A phenylalanine lay in the middle of the site on EspC, an excreted type VII (ESX) virulence factor from Nocardia, flanked by aliphatic side chains and nearby arginines. Against this largely helical surface sat a 78-residue minibinder with two helices. All structures and binding effects described here were computed, and none was measured at the bench.

The target sequence: MSELEVDTEALRKAAGKGADISDAVDSRESRFVEILSRLWSPAVSGSDQYRQDFEHGIGGQPGFRVGSEAVKEGMGVQKQYTSDVSQAQRDFANQLEVAEEASRRSFE

The starting binder: MSLRSMIRALERMKKLLEEFLEDVEEDERKNKGKPSNRSFYKKIIKGLKIIIKPVERLKEKLEEELRRRRRDRDDDDD

Co-folded model of the target and the binder:
């Protein structure tokens, strides 16, 4: 009895950690967007050459746009991965609940 | 927005991005050898290191422009 309860609790905790990680990724993404939008000023547009160099790079050096797209893409992959893991953990929890129920029946 | 205000904003942005990078790098280290230690950490870290450079470059260019305007302000009293 207690072994089955511990396994179930541990699995629910693991599934919950997946959801917590997904929330953390969402928070990380929101913080990144906030940094970009609040601290970046359109007033730099009055220096069009500076803005072009900043966004697109100069002299073979990458600009801000390439880097920011890479960050956003990476966070998107992380979010999808954590969502997939959380779903797998929930599916496994369901499988264990079925096994727990079957084990309980076999002891009766 | 004045040049000084833009320079301060870029300094703050750089600091926040560096703190963000440190948070992600720490998260990667805590997950070393785990299934979650995937290429997405490397992509995010690489991207952050890339964007910090143009932020620093722009700050430096604006600092140079501020110095240039200060040299030229003999005729302008700000």
């Amino acid at each position: 009895m207690s072994e089955l309860e511990v396994d179930t609790e541990a699995l629910r905790k693991a599934a919950g950690k997946g959801a917590d990680i997904s929330d953390a990724v969402d928070s990380r993404e929101s913080r990144f967007v906030e940094i970009l939008s609040r601290l970046w000023s359109p007033a730099v547009s009055g220096s069009d050459q500076y803005r072009q160099d900043f966004e697109h790079g100069i002299g073979g050096q990458p600009g801000f746009r390439v880097g920011s797209e890479a960050v956003k893409e990476g966070m998107g992959v992380q979010k999808q991965y954590t969502s997939d893991v959380s779903q797998a953990q929930r599916d496994f929890a369901n499988q264990l609940e079925v096994a727990e129920e079957a084990s309980r029946r076999s002891f009766e | 927005m004045s040049l000084r205000s833009m320079i301060r904003a870029l300094e703050r942005m750089k600091k926040l991005l560096e703190e963000f990078l440190e948070d992600v790098e720490e998260d990667e280290r805590k997950n070393k050898g785990k299934p979650s230690n995937r290429s997405f950490y490397k992509k995010i870290i690489k991207g952050l290191k890339i964007i910090i450079k143009p932020v620093e470059r722009l700050k430096e260019k604006l600092e140079e422009e501020l110095r240039r305007r200060r040299r030229d302000r003999d005729d302008d009293d700000d």

That phenylalanine was target F32, met by L17 and F20 from the binder's first helix and I51 from its second. The second helix ran from target Y81, past G74 and G67, to F54 and Y50. Each candidate carried substitutions in the parent sequence, meaning the best binder up to that point.

The short version for M1->H + F40->N + E65->I: likely much worse binding. Binder F40, early in the second helix, had rested against target V77, Q78 and Y81, whereas M1 had no steady partner and E65 only grazed target Y50. The candidate could not be placed reliably. I suspected the small, polar asparagine on a largely nonpolar patch, though its effect was not isolated.

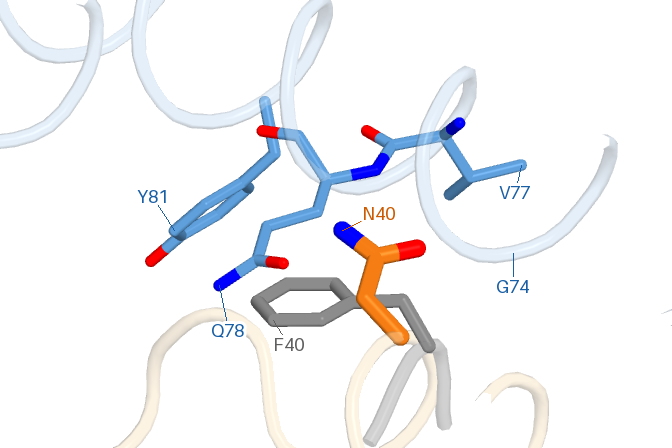
F40->N, overlaid on the parent's pose near target V77, Q78 and Y81, with the old side chain gray, the new one orange and target residues blue. The close-ups each come from a single predicted structure, whose polar contacts are dashed; a bond that most other predictions lack is treated as absent in the text.

D23->E + K61->Q, compared with the parent sequence, was predicted to enhance affinity. In the first helix, D23 had hardly reached target R31, while the longer glutamate formed a salt bridge with target R28. In the second, Q61 stayed against target Y50 but gave up the lysine's salt bridge to D53. Either substitution could have been responsible, and both were carried forward.

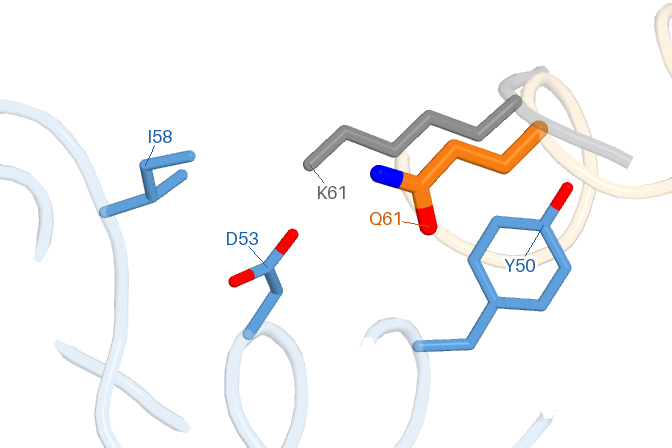
K61->Q beside target Y50, D53 and I58.

So, M1->I + F40->V versus the parent sequence: the candidate bound far more weakly in the prediction. Binder I1 settled against target R38, but V40 kept only V77 and Q78, losing the ring's contacts with target G74 and Y81. The salt bridge from binder D27 to target R28 also went. A short, beta-branched valine may have suited neither the patch nor the helix.

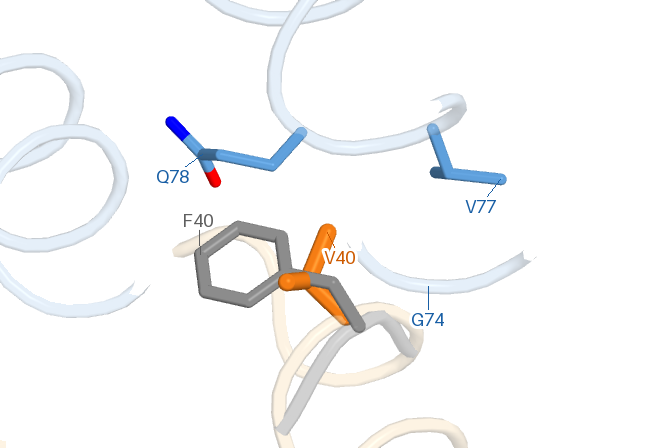
F40->V near target G74, V77 and Q78, with the old binder laid onto the new pose.

Introducing K43->H + I51->Y + Q61->W was expected to lower binding sharply. Binder K43 had paired with target E73, Q61 had leaned on target Y50, and I51 had nestled among target F32, F64, G67, S68 and V71. No dependable pose emerged. Tyrosine may have been too bulky for the isoleucine's enclosed space, but I could not exclude the other substitutions.

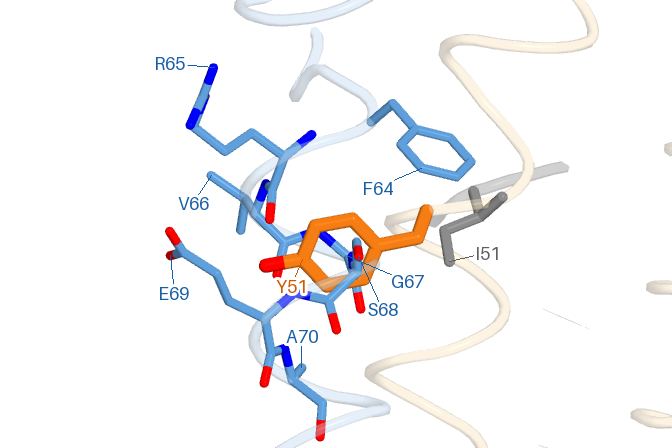
I51->Y, overlaid on the parent's pose beside target F64, G67 and S68.

Status of S36->I + F40->L + K46->D: predicted affinity improved over the parent sequence. At the start of the second helix, position 36 traded target Y81 for I21, a natural partner for isoleucine. L40 held target V77 and Q78, and position 46 had no steady contact before or after. Valine had kept those same partners, so leucine's longer reach or greater helix propensity may have mattered. All three substitutions were kept.

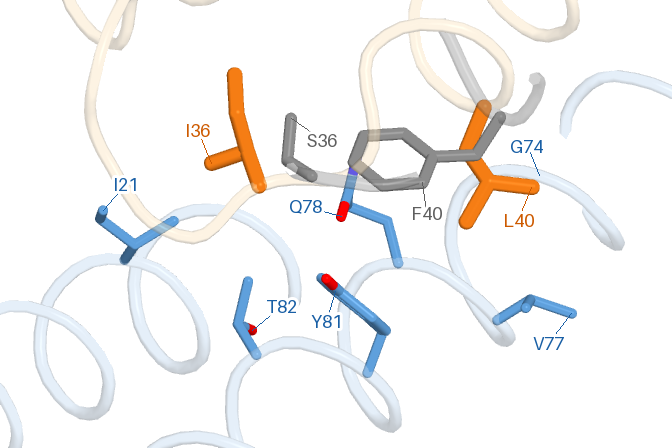
F40->L and S36->I with target I21, V77, Q78 and Y81.

The short version for F20->G + K43->I + I50->V: likely far poorer binding. The ring of binder F20 had spanned target R28, R31, F32, I35 and M75, and glycine left nothing to fill that space. Isoleucine could not replace K43's salt bridge to target E73, and valine shortened the side chain facing target P62 and G67. With no trustworthy pose, the missing ring was only my leading suspect.

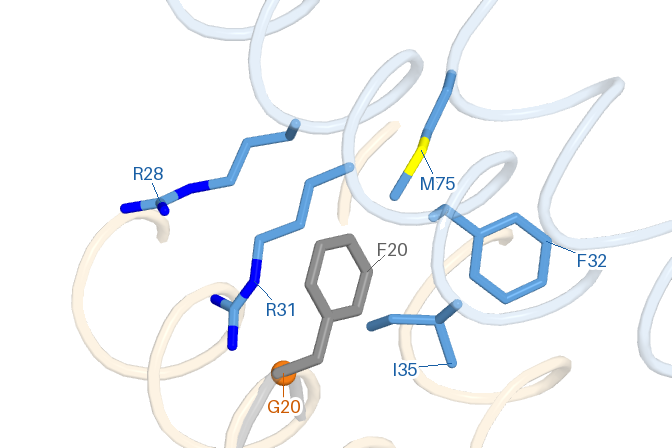
F20->G, overlaid on the parent's pose among target R28, R31, F32, I35 and M75.

F20->D + L40->K + I50->K, compared with the parent sequence, was predicted to reduce affinity greatly. Each substitution put a charge where a hydrophobic side chain had met the target, around F32, V77 and P62 respectively, and the model found no convincing arrangement. Aspartate might seem a match for target R28 and R31, but it probably could not replace a ring covering the nonpolar surface beside them.

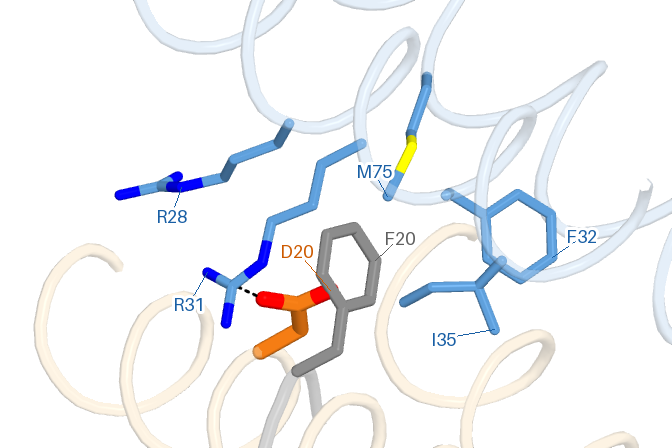
F20->D with target R28, R31, F32, I35 and M75.

So, E23->T + G47->P versus the parent sequence: modelled binding was much weaker. T23 still touched target R28 but lost the glutamate's salt bridges to R28 and R31. Binder G47 had only skimmed target G67, A70 and V71, and proline pressed against them. Proline lacks a backbone amide hydrogen, so in the middle of the second helix it plausibly cost more in distortion than it gained in contact.

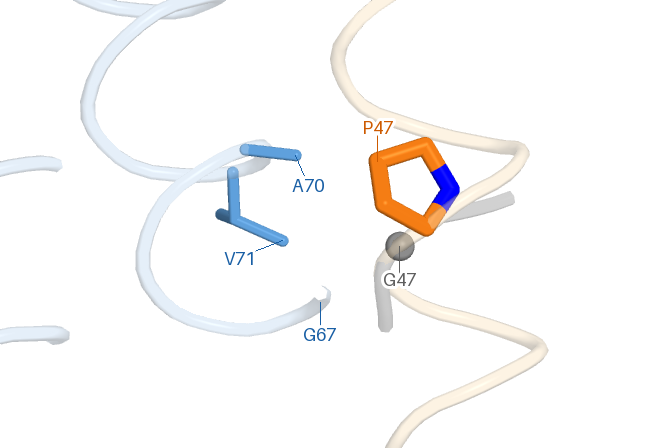
G47->P facing target G67, A70 and V71.

Introducing M6->F + E19->W + Y41->T lowered predicted binding substantially. Binder M6 had lain against target P42 and S45, whereas phenylalanine met V44. W19 found no steady partner, and T41, like the tyrosine, only brushed target Q78. Elsewhere, binder F20 lost target R31 and I35, suggesting that these peripheral substitutions had disturbed the seating of the first helix.

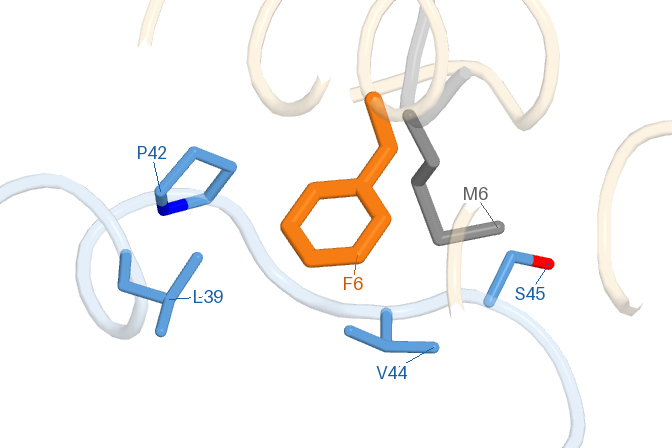
M6->F near target L39, P42, V44 and S45.

Status of E19->Q + D27->E + I50->M: computed affinity fell far below that of the parent sequence. Position 19 lost a faint contact with target R31, E27 preserved the salt bridge to target R28, and M50 added target V66 to P62 and G67. Binder M13 and L17 lost target R38 and I35 respectively, but other contacts appeared. The contacts did not explain so large a drop.

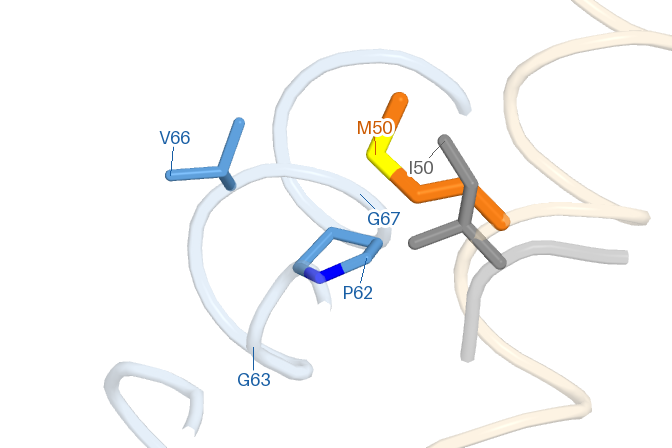
I50->M beside target P62, V66 and G67.

The short version for D27->Y + L40->Y: likely much worse binding. Binder Y27 reached target I21 at the expense of the salt bridge to R28. Y40 lay against target G74 and V77, losing Q78, and binder F20 slipped from target R31. Phenylalanine had been accommodated at position 40, so the added hydroxyl or the change at 27 seemed a likelier cause than the ring itself.

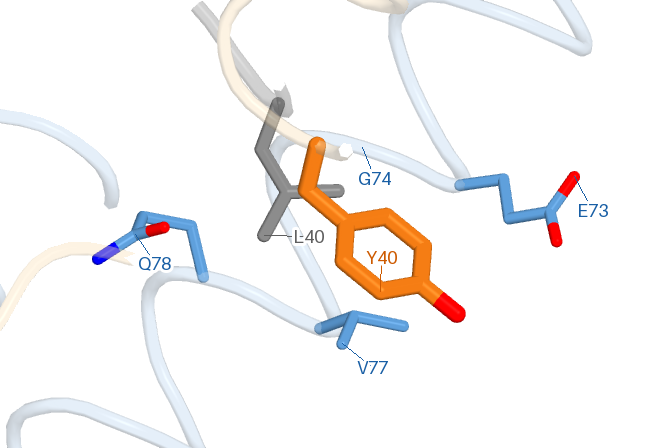
L40->Y with target E73, G74, V77 and Q78.

M6->Q + K43->Q, compared with the parent sequence, was predicted to enhance affinity. Binder Q6 let go of target P42 and only grazed S45. Q43 exchanged the lysine's salt bridge with target E73 for a hydrogen bond and also bonded to the backbone of A70, while binder R57 gained a hydrogen bond to target Q61. A neutral amide apparently suited position 43, although the credit could not be divided. Both substitutions entered the parent sequence.

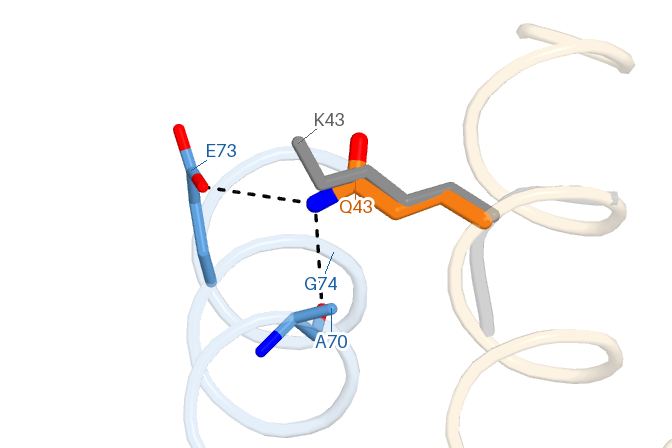
K43->Q beside target A70, E73 and G74.

So, K34->N + N37->M + P54->A versus the parent sequence: the candidate was modelled to bind more tightly. In the binder's loop, position 34 left target I21 and just brushed Y81. M37 lost a backbone hydrogen bond to target Q78 but spread across Q78, Y81 and T82. Binder A54 retained target F54 while losing G63 and F64, and removing a proline may have relaxed the second helix. All three went forward together.

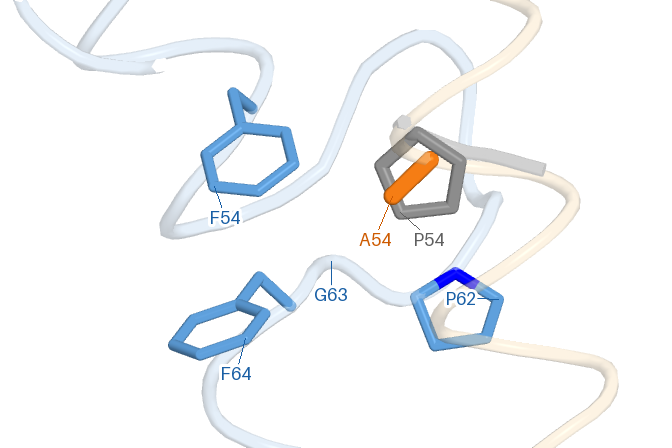
Binder P54->A near target F54, G63 and F64.

Introducing L40->H + L58->Q + Q61->W was expected to lower binding. H40 kept target V77 and Q78. Q58 hydrogen-bonded to the backbone of target A43 and stayed against F54 but lost Y50, while W61 kept target Y50 without the glutamine's hydrogen bond to D53. My reading was that the new bond did not repay replacing leucines with polar groups on nonpolar surfaces.

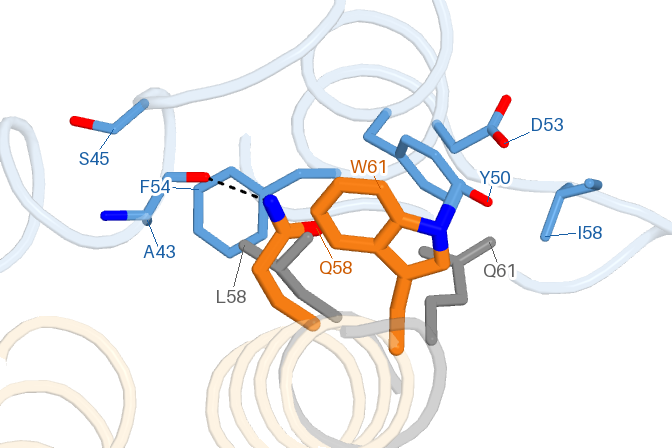
L58->Q and Q61->W with target A43, Y50, D53 and F54.

Status of V24->W + L48->W: predicted affinity diminished. Where valine had scarcely reached target M75, W24 contacted both R28 and M75, and W48 retained the leucine's partners, target F32 and V71. However, binder F20 lost target M75, and binder I44 lost target V71 and Q78. The bulky indoles seemed to crowd out neighbours that already fitted.

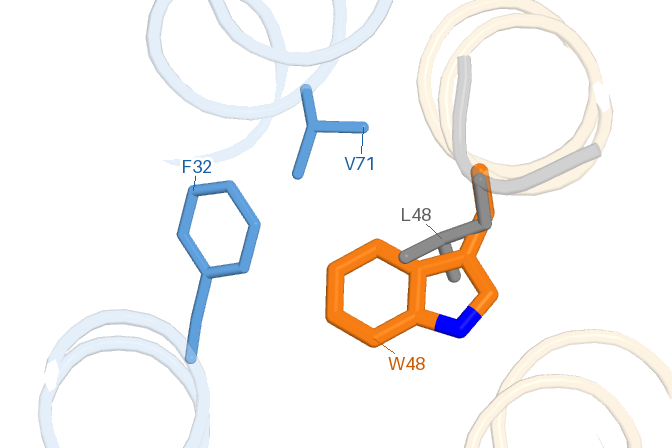
L48->W against target F32 and V71.

The short version for E23->D + N34->M: likely no real change in binding. Binder D23 kept the salt bridge to target R31 but not R28, and M34 lost the asparagine's light touch on target Y81. The longer acid therefore looked dispensable here, which cautioned against crediting it for the earlier gain alongside K61->Q. The parent sequence stayed as it was.

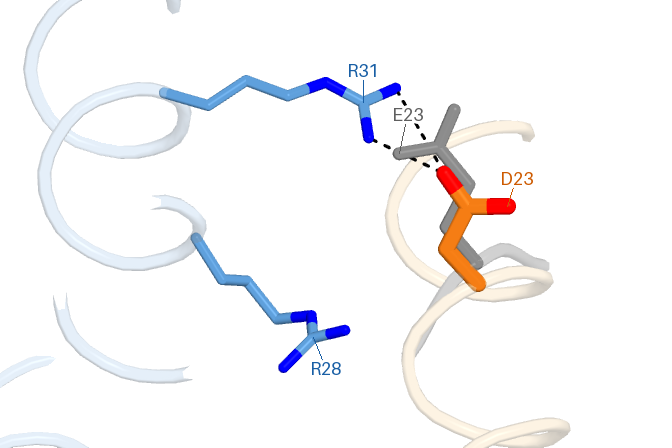
E23->D beside target R28 and R31.

L17->I + M37->F + Y41->W, compared with the parent sequence, was predicted to reduce affinity. I17 still met target I35 and W41 still met target Q78, while F37 kept target Y81 and T82 but lost Q78. Farther away, binder Q6 lost a hydrogen bond to target P42 and binder L10 lost contact with that proline. The larger rings may have tilted the binder.

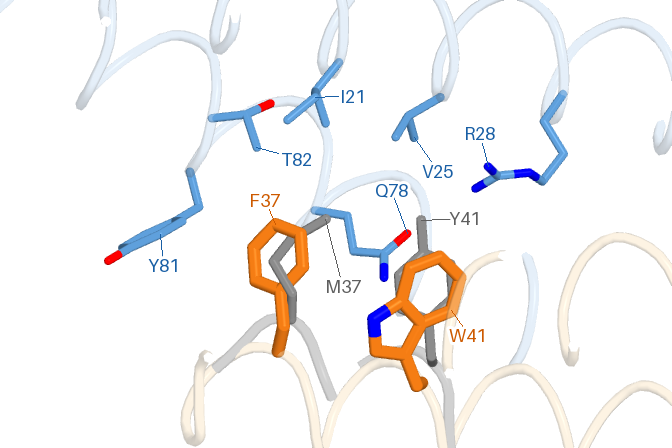
M37->F and Y41->W near target Q78, Y81 and T82.

So, A9->L + E23->A + R68->Q versus the parent sequence: they were predicted to bind about equally. L9 lost the alanine's contact with target P42, and Q68 lost a marginal one with target Y50. A23 gave up the salt bridges to target R28 and R31, suggesting that these pairs contributed little, perhaps because water competed for them. None of the substitutions was adopted.

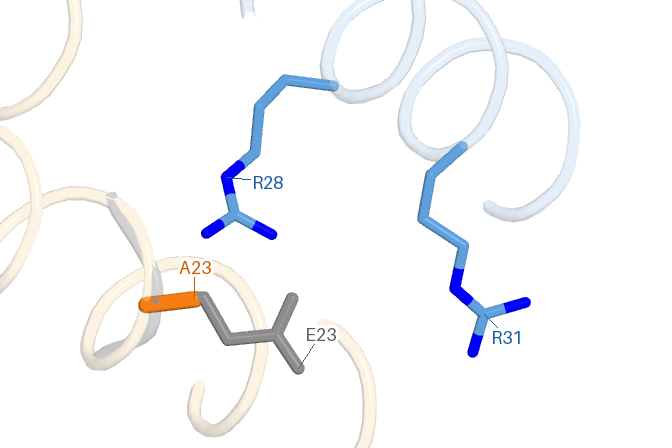
E23->A with target R28 and R31.

Introducing D27->Q + L48->M + R57->K left computed binding essentially intact. Q27 merely brushed target R28 where aspartate had formed a salt bridge. K57 rested on target I58 instead of hydrogen-bonding to target Q61 and the P62 backbone. Flexible M48 preserved the contacts with target F32 and V71, which may have mattered more than those polar links. The parent sequence was retained.

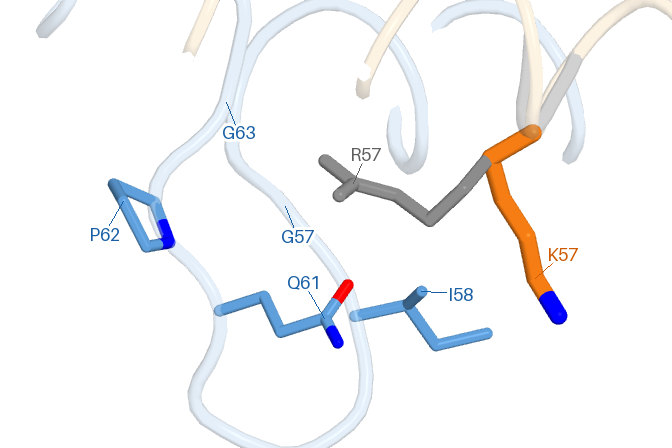
R57->K near target I58, Q61 and P62.

The best design overall, predicted to bind far better than the start and with a confidently modelled interface, carried M6->Q + D23->E + K34->N + S36->I + N37->M + F40->L + K43->Q + K46->D + P54->A + K61->Q.

Its sequence: MSLRSQIRALERMKKLLEEFLEEVEEDERKNKGNPIMRSLYKQIIDGLKIIIKAVERLKEQLEEELRRRRRDRDDDDD

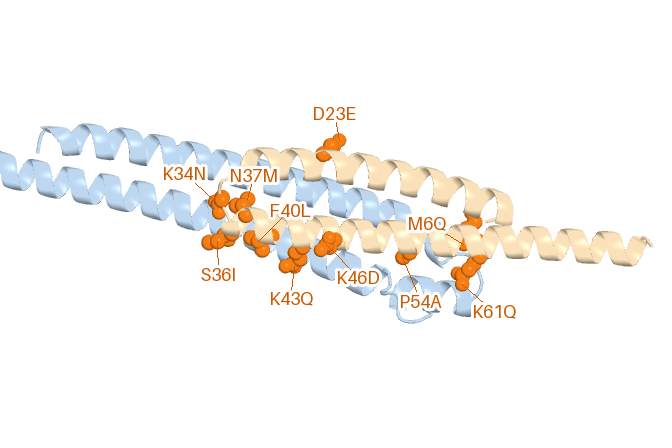
The final complex, with the target pale blue, the binder pale orange and side chains that differ from the start as orange spheres.

The predictions favored a closely fitted hydrophobic face. At its centre were an aromatic F20 and aliphatic I44, L48 and I51, covering the region around target F32, V71 and M75, with methionine tolerated at 48. Binder M13 and L17 covered target I35, I50 met target P62, and L58 lay against target Y50 and F54. Toward target V77, Q78 and Y81, the favored combination was isoleucine at binder position 36, methionine at 37 and leucine at 40. Glutamines suited binder positions 43 and 61, opposite target E73 and D53, and alanine suited 54, while the polar links from 23, 27 and 57 appeared negotiable.

Because substitutions always came in groups, the things to avoid remained inferences. The predictions disfavored candidates that removed the ring at 20, put charged or polar groups at 40, 50 or 58, used valine or tyrosine at 40, placed proline at 47, or brought large aromatics into 24, 37, 48 or 51.